Interviewer: The target is a DUF192 domain-containing protein from Roseibium aggregatum, possibly just one domain of it, and the binder is a nanobody.

Target sequence: MAAGGEIPLPTEDLTIATEKGPQQFTVEVAATDEQKAKGLMFRERMALNQGMLFLFQAAGERYFWMKNTPLSLDIIFIDDRGSIISIAEGTTPYSETVIPSQGAAKYVLELLAGTSRRLGIKPGDQVQSSSIK

Starting nanobody: QVQLVESGGGLVQAGGSLRLSCAASGSVSRIYIMGWYRQAPGKQRDFLAVISRGGSASYADSVKGRFTISRDNAKNTAYLQMNSLKVEDTAVYYCAASRAPPLSIEYWGQGTQVTVSS

Computed backbone of the complex, before any changes:
Amino acid sequence: MAAGGEIPLPTEDLTIATEKGPQQFTVEVAATDEQKAKGLMFRERMALNQGMLFLFQAAGERYFWMKNTPLSLDIIFIDDRGSIISIAEGTTPYSETVIPSQGAAKYVLELLAGTSRRLGIKPGDQVQSSSIK
Amino acid sequence: QVQLVESGGGLVQAGGSLRLSCAASGSVSRIYIMGWYRQAPGKQRDFLAVISRGGSASYADSVKGRFTISRDNAKNTAYLQMNSLKVEDTAVYYCAASRAPPLSIEYWGQGTQVTVSS
């Protein structure tokens, strides 16, 4: 059966180890520069257990924004060991205000706004998936 | 290639003010973000402030209300106005520059010392 005119992003299971126990998500993976630049732009819906994981080749200071992004998100910055460095909670849709990682991040995880508070996700928590060792 | 040169550091009494400058040169057309960080002896480098080409700024909680970042795009220069300085603000202050999110390339200056005496 022939696919449509676009190739969807790959997905993978992702777990965050929190004080409330493991929290599981199914995340789209943005690995190329084009995929990362688009991110969740123009996305109007996302399930509570879904998100997007951004992969970088090396740890470094990361700068994100909500340009063209209708969903309010929690932006979670993750170091090269899979540990959460910082969380920008409840980001403003469409804002071009720059959001820094405030530390060397190799991965960035975007979830629906409020997810971090609801599930007790905090800096220092360990994130695991096939793309994060 | 981008070079960043900080200036304006020095010794200042607690409660005083200091203004840092960071001049960018080289391939500056690619710079979207300029920012300031600092590193105190024995500590990790801390984020302080970032400003976009359009003038939108973000600050670390520890410096909100005391520090102000600004930029002059014509001069490719960013500034950090530091007021109500405290002894704990003593550090080497670094300028940073990057491309637009999330495809940024990060550049660092060599740093300028700020020492706040009691």

Where do they meet?

Designer: Mostly on target loops, one running from E61 to W65 and another carrying E96, T97, V98, P100 and Q102. Helical residues D33, K36 and A37 and strand residue F56 lie alongside. Numbering is sequential along each chain, with no antibody scheme. All the structures and effects here are computed predictions of the interface, not measurements. Each step mutates the best design so far, which we call the template.

Interviewer: Take S104M, in the nanobody's CDR3. The serine has no steady contact with the target.

Designer: Predicted affinity falls. Methionine reaches the target's R62, but binder V50 loses touch with target P100. The longer side chain may shift the fit by more than its new contact is worth.

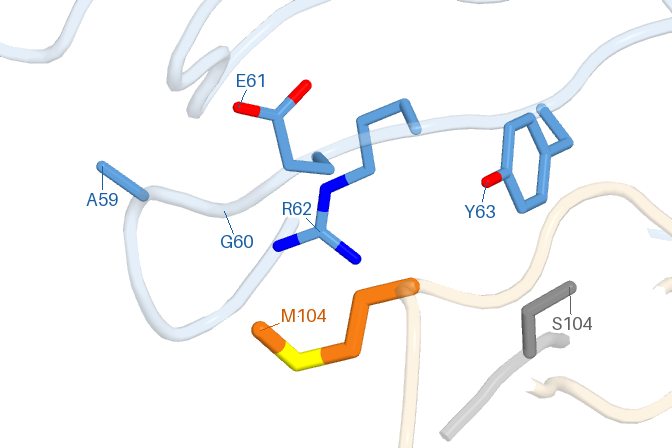
S104M beside target E61, R62 and Y63, with the old side chain gray, the new one orange and target residues blue. In every panel, a dashed line is a polar contact in that particular model; the text goes by what most predictions agree on, which may be fewer bonds.

Interviewer: What about A96G, at the base of CDR3? That alanine makes no lasting contact either.

Designer: It lowers predicted affinity. Glycine also stays off the target, yet contacts move elsewhere. Binder F47 picks up target E61 and binder S58 picks up P100, while binder Y37 loses its hydrogen bond to E61, V50 leaves P100 and S98 leaves Y63. The alanine's methyl group may help support the loop.

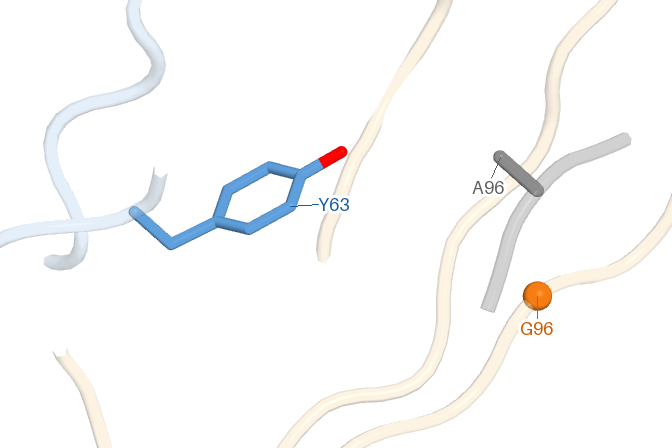
A96G shown with target Y63.

Interviewer: In CDR2, S56 hydrogen-bonds to the target's T97. What does S56I do?

Designer: Predicted affinity rises, and S56I enters the template. Isoleucine gives up the hydrogen bond and rests against target E96 and T97. Both are polar but have carbon-rich parts, and covering those seems worth more than a bond that water could also supply.

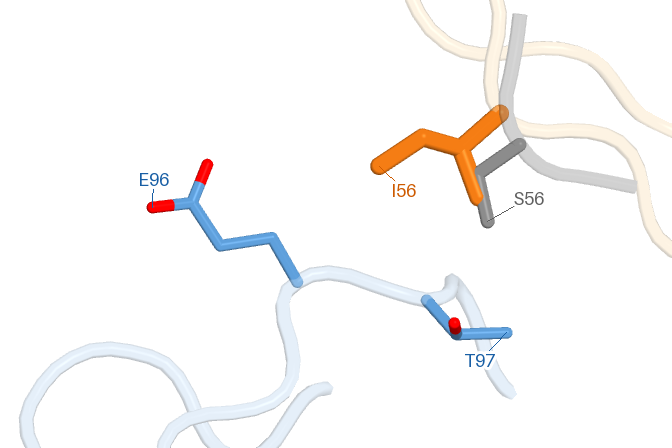
S56I next to target E96 and T97.

Interviewer: In this template, CDR3's L103 lies against target D33. And with L103W?

Designer: There is a large fall in predicted affinity. Tryptophan settles on target Y63 and W65 instead, while binder S98 loses Y63 and binder P101 loses Y63 and F64. The big ring appears to compete with its own loop for that aromatic surface.

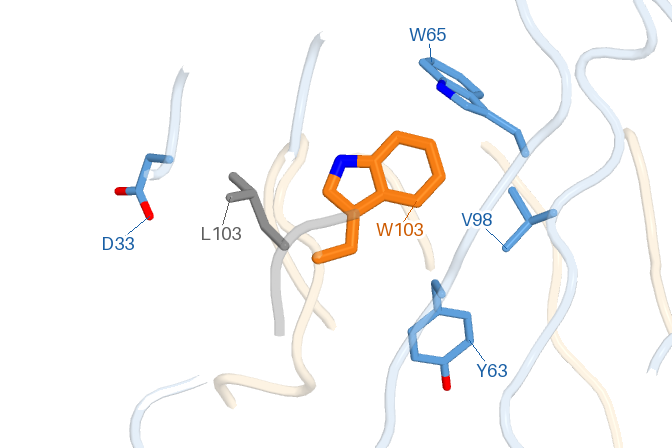
L103W among target D33, Y63, W65 and V98.

Interviewer: S104 now just grazes target E61 and R62. How does S104N fare?

Designer: Predicted affinity falls. Asparagine forms a hydrogen bond to R62, but that may not repay the water both groups must shed.

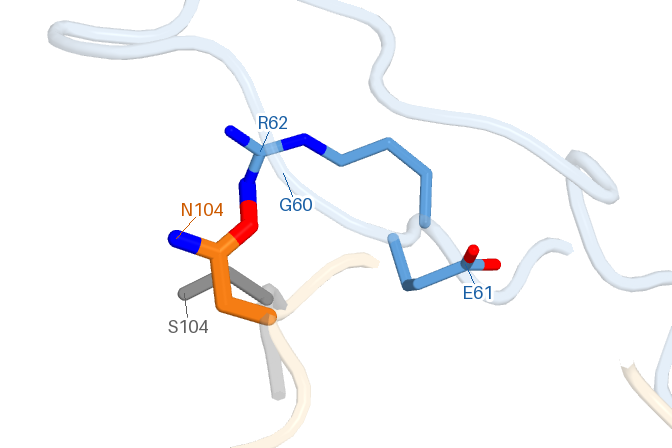
S104N near target G60, E61 and R62.

Interviewer: Consider S58T with I105M. In CDR2, S58 hydrogen-bonds to the backbone of target V98, while I105 in CDR3 has no steady contact.

Designer: Predicted affinity drops sharply. The nanobody has no reliable placement, so there are no new contacts to read, and neither mutation can be blamed individually.

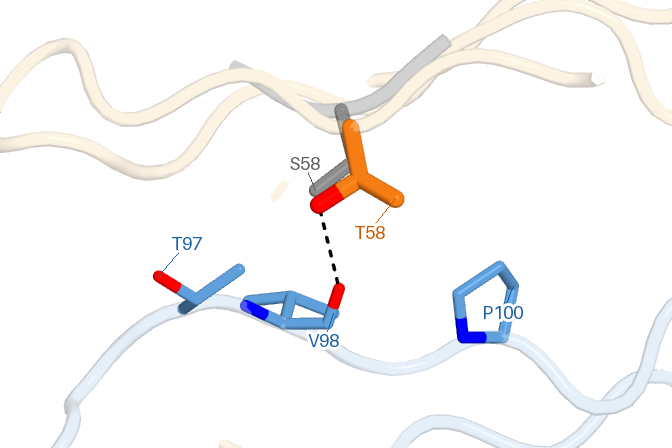
S58T with target T97, V98 and P100.

Interviewer: What about I56V with L103V? I56 covers target E96 and T97, and L103 touches D33.

Designer: The pair brings predicted affinity down. V56 keeps T97 but no longer reaches E96. V103 leaves D33 for target Y63, packing against it and making a backbone-to-backbone hydrogen bond. Both side chains are shorter, so lost coverage is a plausible cause, though their shares can't be separated.

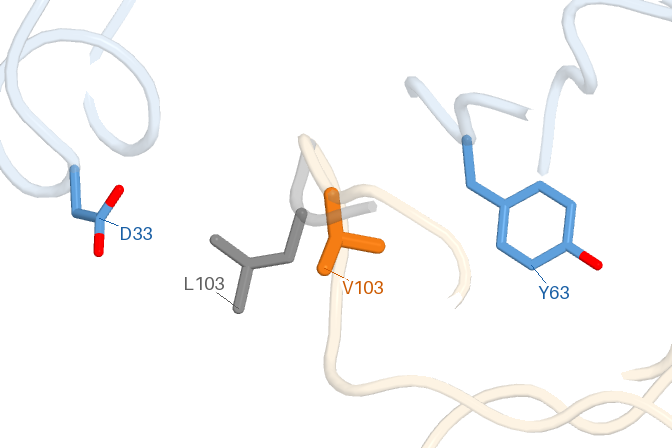
L103V shown with target D33 and Y63.

Interviewer: And I56E alone, replacing the isoleucine that lies on E96 and T97?

Designer: Predicted affinity falls. Glutamate hydrogen-bonds to both the side chain and the backbone of target T97, but it loses the packing and brings a negative charge near E96. As with serine, hydrogen bonding seems a poor substitute for isoleucine's nonpolar bulk.

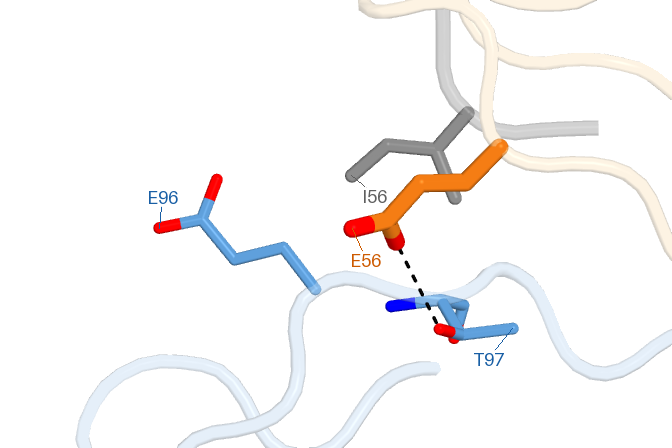
I56E beside target E96 and T97.

Interviewer: In CDR1, I33 sits against the target's Y63 and V98. What happens with I33E?

Designer: A steep fall in predicted affinity follows, and the binding mode becomes uncertain. Burying a carboxylate against an aromatic ring and a valine is probably too costly.

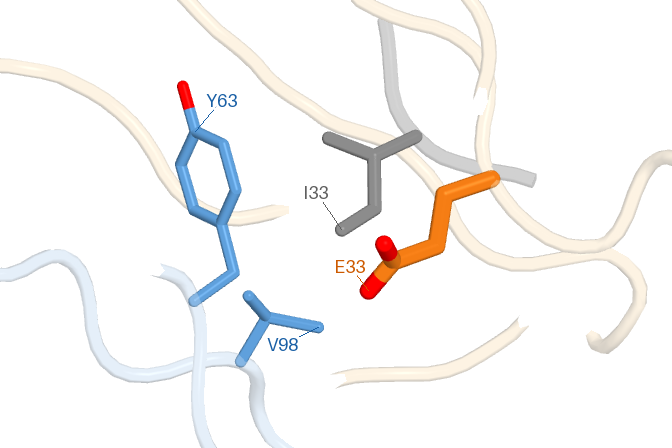
I33E with target Y63 and V98.

Interviewer: Take P101Y with I105F, both in CDR3. P101 nestles against target Y63, F64, W65 and V98, and I105 has no regular partner.

Designer: Predicted affinity falls a long way, with no trustworthy arrangement of the complex. Replacing a compact, rigid proline at such a central spot could explain it, but I105F may contribute too.

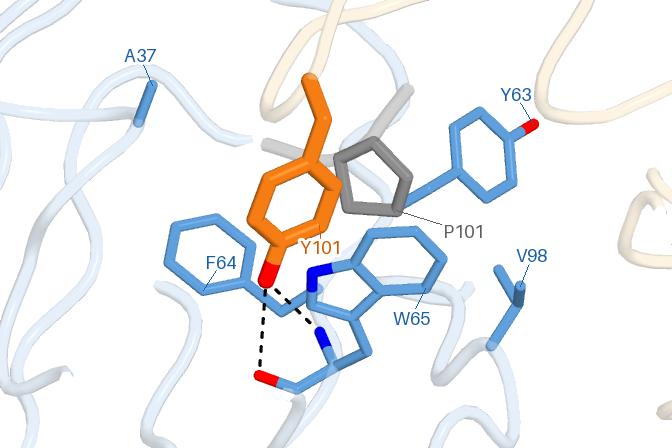
P101Y among target A37, Y63, F64, W65 and V98.

Interviewer: The neighbouring P102 touches the target's K36, A37 and F64. What does P102A do?

Designer: It cuts predicted affinity heavily, and the nanobody no longer docks convincingly. Proline probably both fixes the turn of CDR3 and fits between the target's helix and F64. Alanine has neither the ring's shape nor its backbone constraint.

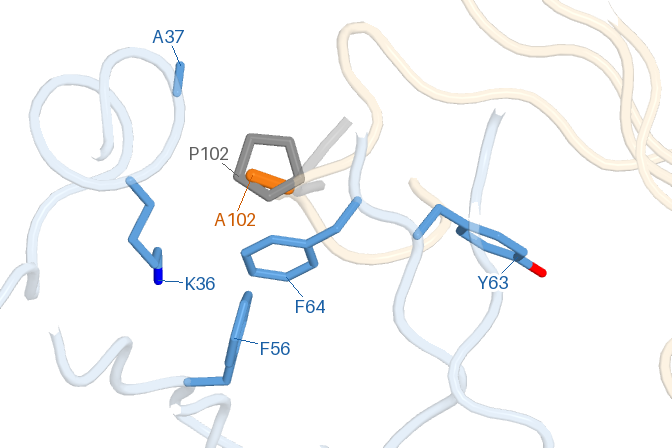
P102A near target K36, A37, F56, Y63 and F64.

Interviewer: How about S104D, where the serine only brushes E61 and R62?

Designer: Predicted affinity falls, even though aspartate forms a salt bridge with target R62 and binder R99 gains one with target D33. Methionine, asparagine and aspartate all engage R62 and all do worse than serine. The contacts don't explain why, though the loop may simply prefer a small residue here.

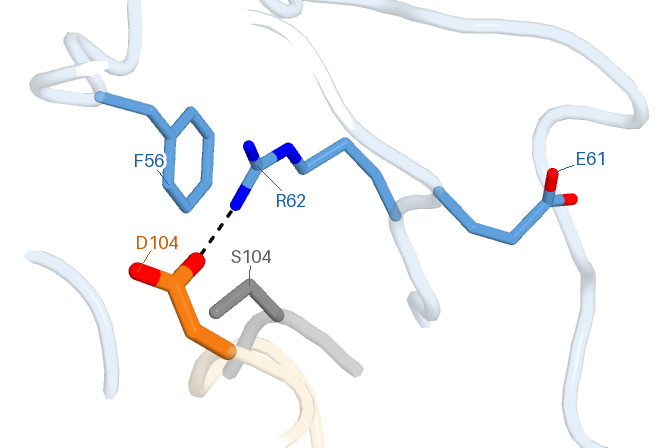
S104D beside target F56, E61 and R62.

Interviewer: And P102I, in place of the proline on K36, A37 and F64?

Designer: Again predicted affinity plunges, and no dependable complex emerges. Since a larger nonpolar residue fares as badly as alanine, proline's particular geometry seems to matter more than greasy surface.

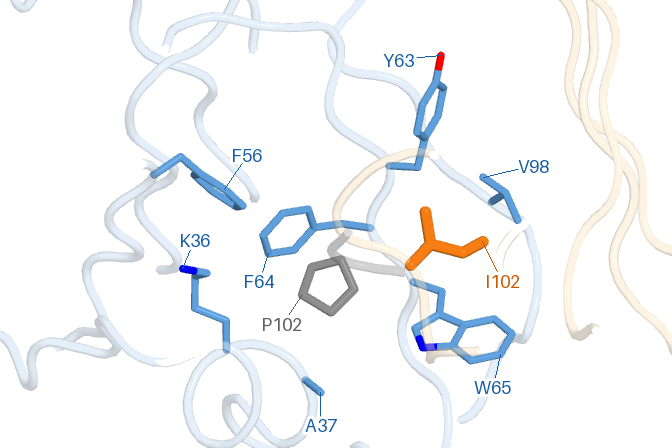
P102I among target K36, A37, F64 and their neighbours.

Interviewer: What of Y32D with L103Y? Y32 in CDR1 leans on target W65, and L103 on D33.

Designer: Together they lower predicted affinity. D32 has no steady contact, Y103 only skims target D33 and Y63, and binder S98 loses Y63. Removing the ring from W65 or disturbing CDR3 could each be responsible.

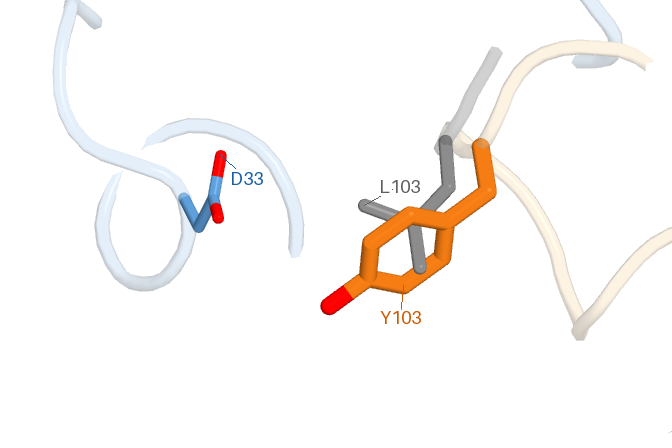
L103Y shown with target D33.

Interviewer: In CDR3, A100 touches target W65 in this template. What does A100E do?

Designer: Predicted affinity rises, so the template now carries A100E along with S56I. Glutamate still packs against W65 and gains no salt bridge. Its longer chain may cover more of the ring while the charge stays in water, but the contacts alone don't settle that.

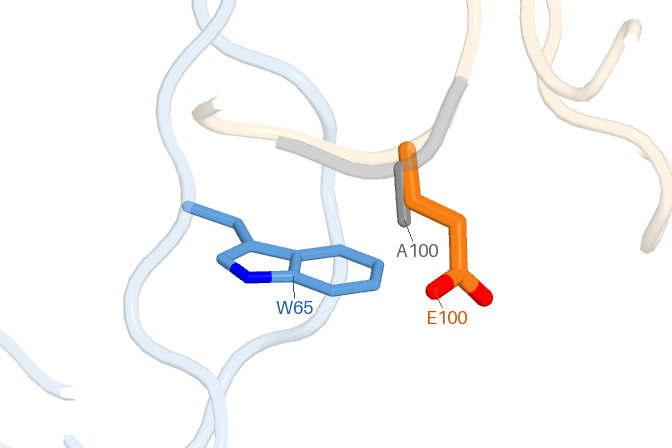
A100E next to target W65.

Interviewer: Consider G54R with S58T, both in CDR2. G54 has no steady contact, and S58 bonds to the backbone of target V98.

Designer: The pair raises predicted affinity, and both join the template. R54 forms a salt bridge with target E96, T58 keeps the backbone hydrogen bond, and binder V50 gains contact with Y63. The charge pairing is an appealing explanation, but neither mutation appears alone. Threonine is evidently tolerated here, which casts suspicion on I105M in the earlier pair without proving it.

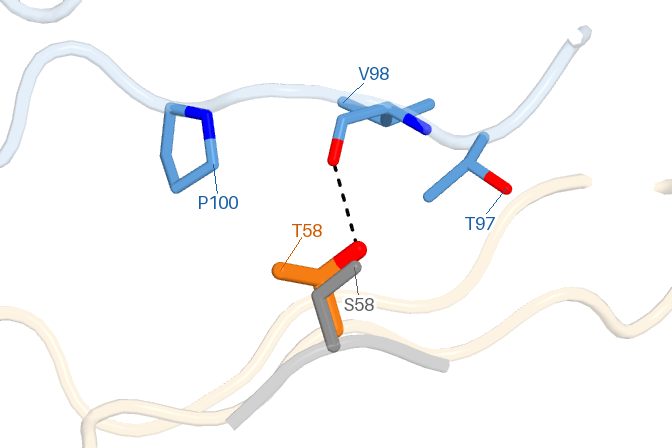
S58T beside target T97, V98 and P100.

Interviewer: What about Y32F with L103W? Y32 still rests on W65, and L103 on D33.

Designer: Predicted affinity falls sharply. F32 keeps target W65 and W103 this time stays on D33, so the contacts reveal little. L103W alone caused a large fall on an earlier template, making it the likelier cause, though Y32F isn't cleared.

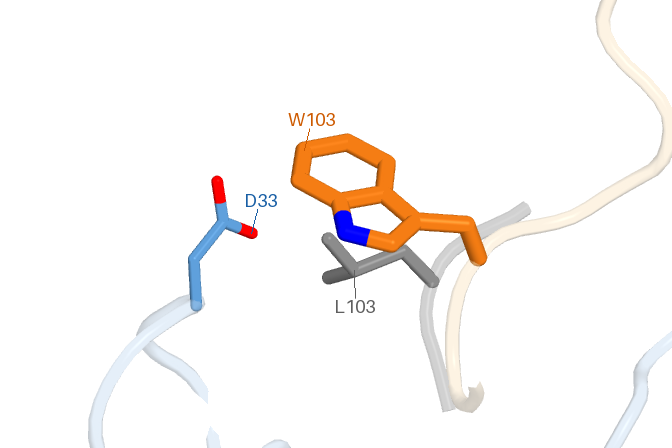
L103W shown with target D33.

Interviewer: And V50N with P102Y? V50 in CDR2 packs against target Y63 and V98, and P102 against K36, A37 and F64.

Designer: Predicted affinity drops steeply, and the nanobody's position is unresolved. That fits the other replacements of P102. A polar amide on the Y63 and V98 patch may hurt as well, but this step can't isolate it.

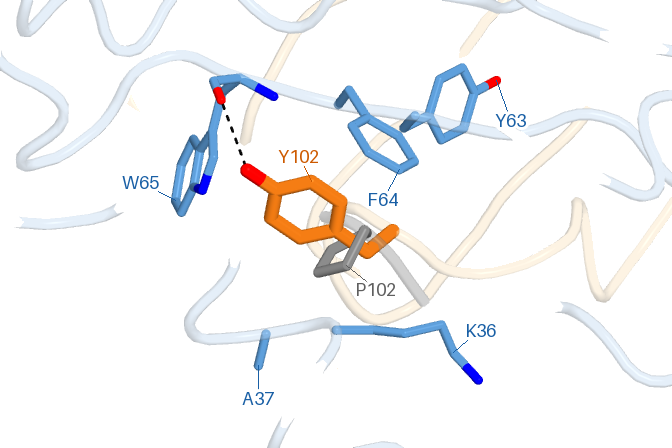
P102Y among target K36, A37, Y63, F64 and W65.

Interviewer: Which design comes out best overall?

Designer: The one carrying G54R, S56I, S58T and A100E. Its predicted affinity is far above the starting nanobody's, and its modelled interface is confident.

Final nanobody: QVQLVESGGGLVQAGGSLRLSCAASGSVSRIYIMGWYRQAPGKQRDFLAVISRRGIATYADSVKGRFTISRDNAKNTAYLQMNSLKVEDTAVYYCAASREPPLSIEYWGQGTQVTVSS

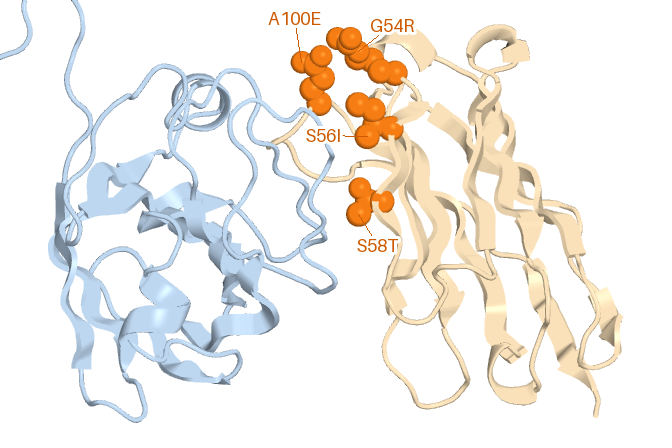
The final complex, with the target pale blue, the binder pale orange and the side chains that differ from the start as orange spheres.

Interviewer: So what does this target want from a binder?

Designer: The predictions favor a close, largely nonpolar fit over the target's Y63, F64, W65 and V98. On the binder, that means hydrophobic I33 and V50, an aromatic at 32, and prolines at 101 and 102, with the clearest evidence for I33 and P102. Glutamate at 100 suits W65, and leucine at 103 suits the spot by D33. Binder I105 ends up against target E61 and Y63. In the framework, which no step mutates, Y37 hydrogen-bonds to those same residues and F47 covers target P100 and Q102.

Along the target's E96 to V98 stretch, they favor isoleucine at binder position 56, and arginine at 54 together with threonine at 58, whose hydroxyl can bond to the backbone.

They disfavor acidic residues at binder positions 33 and 56, glycine at 96, any tested replacement of P102, tryptophan at 103, and reaching for R62 from 104. On this surface, an added hydrogen bond or salt bridge often comes with lower predicted affinity, so preserving the packing comes first.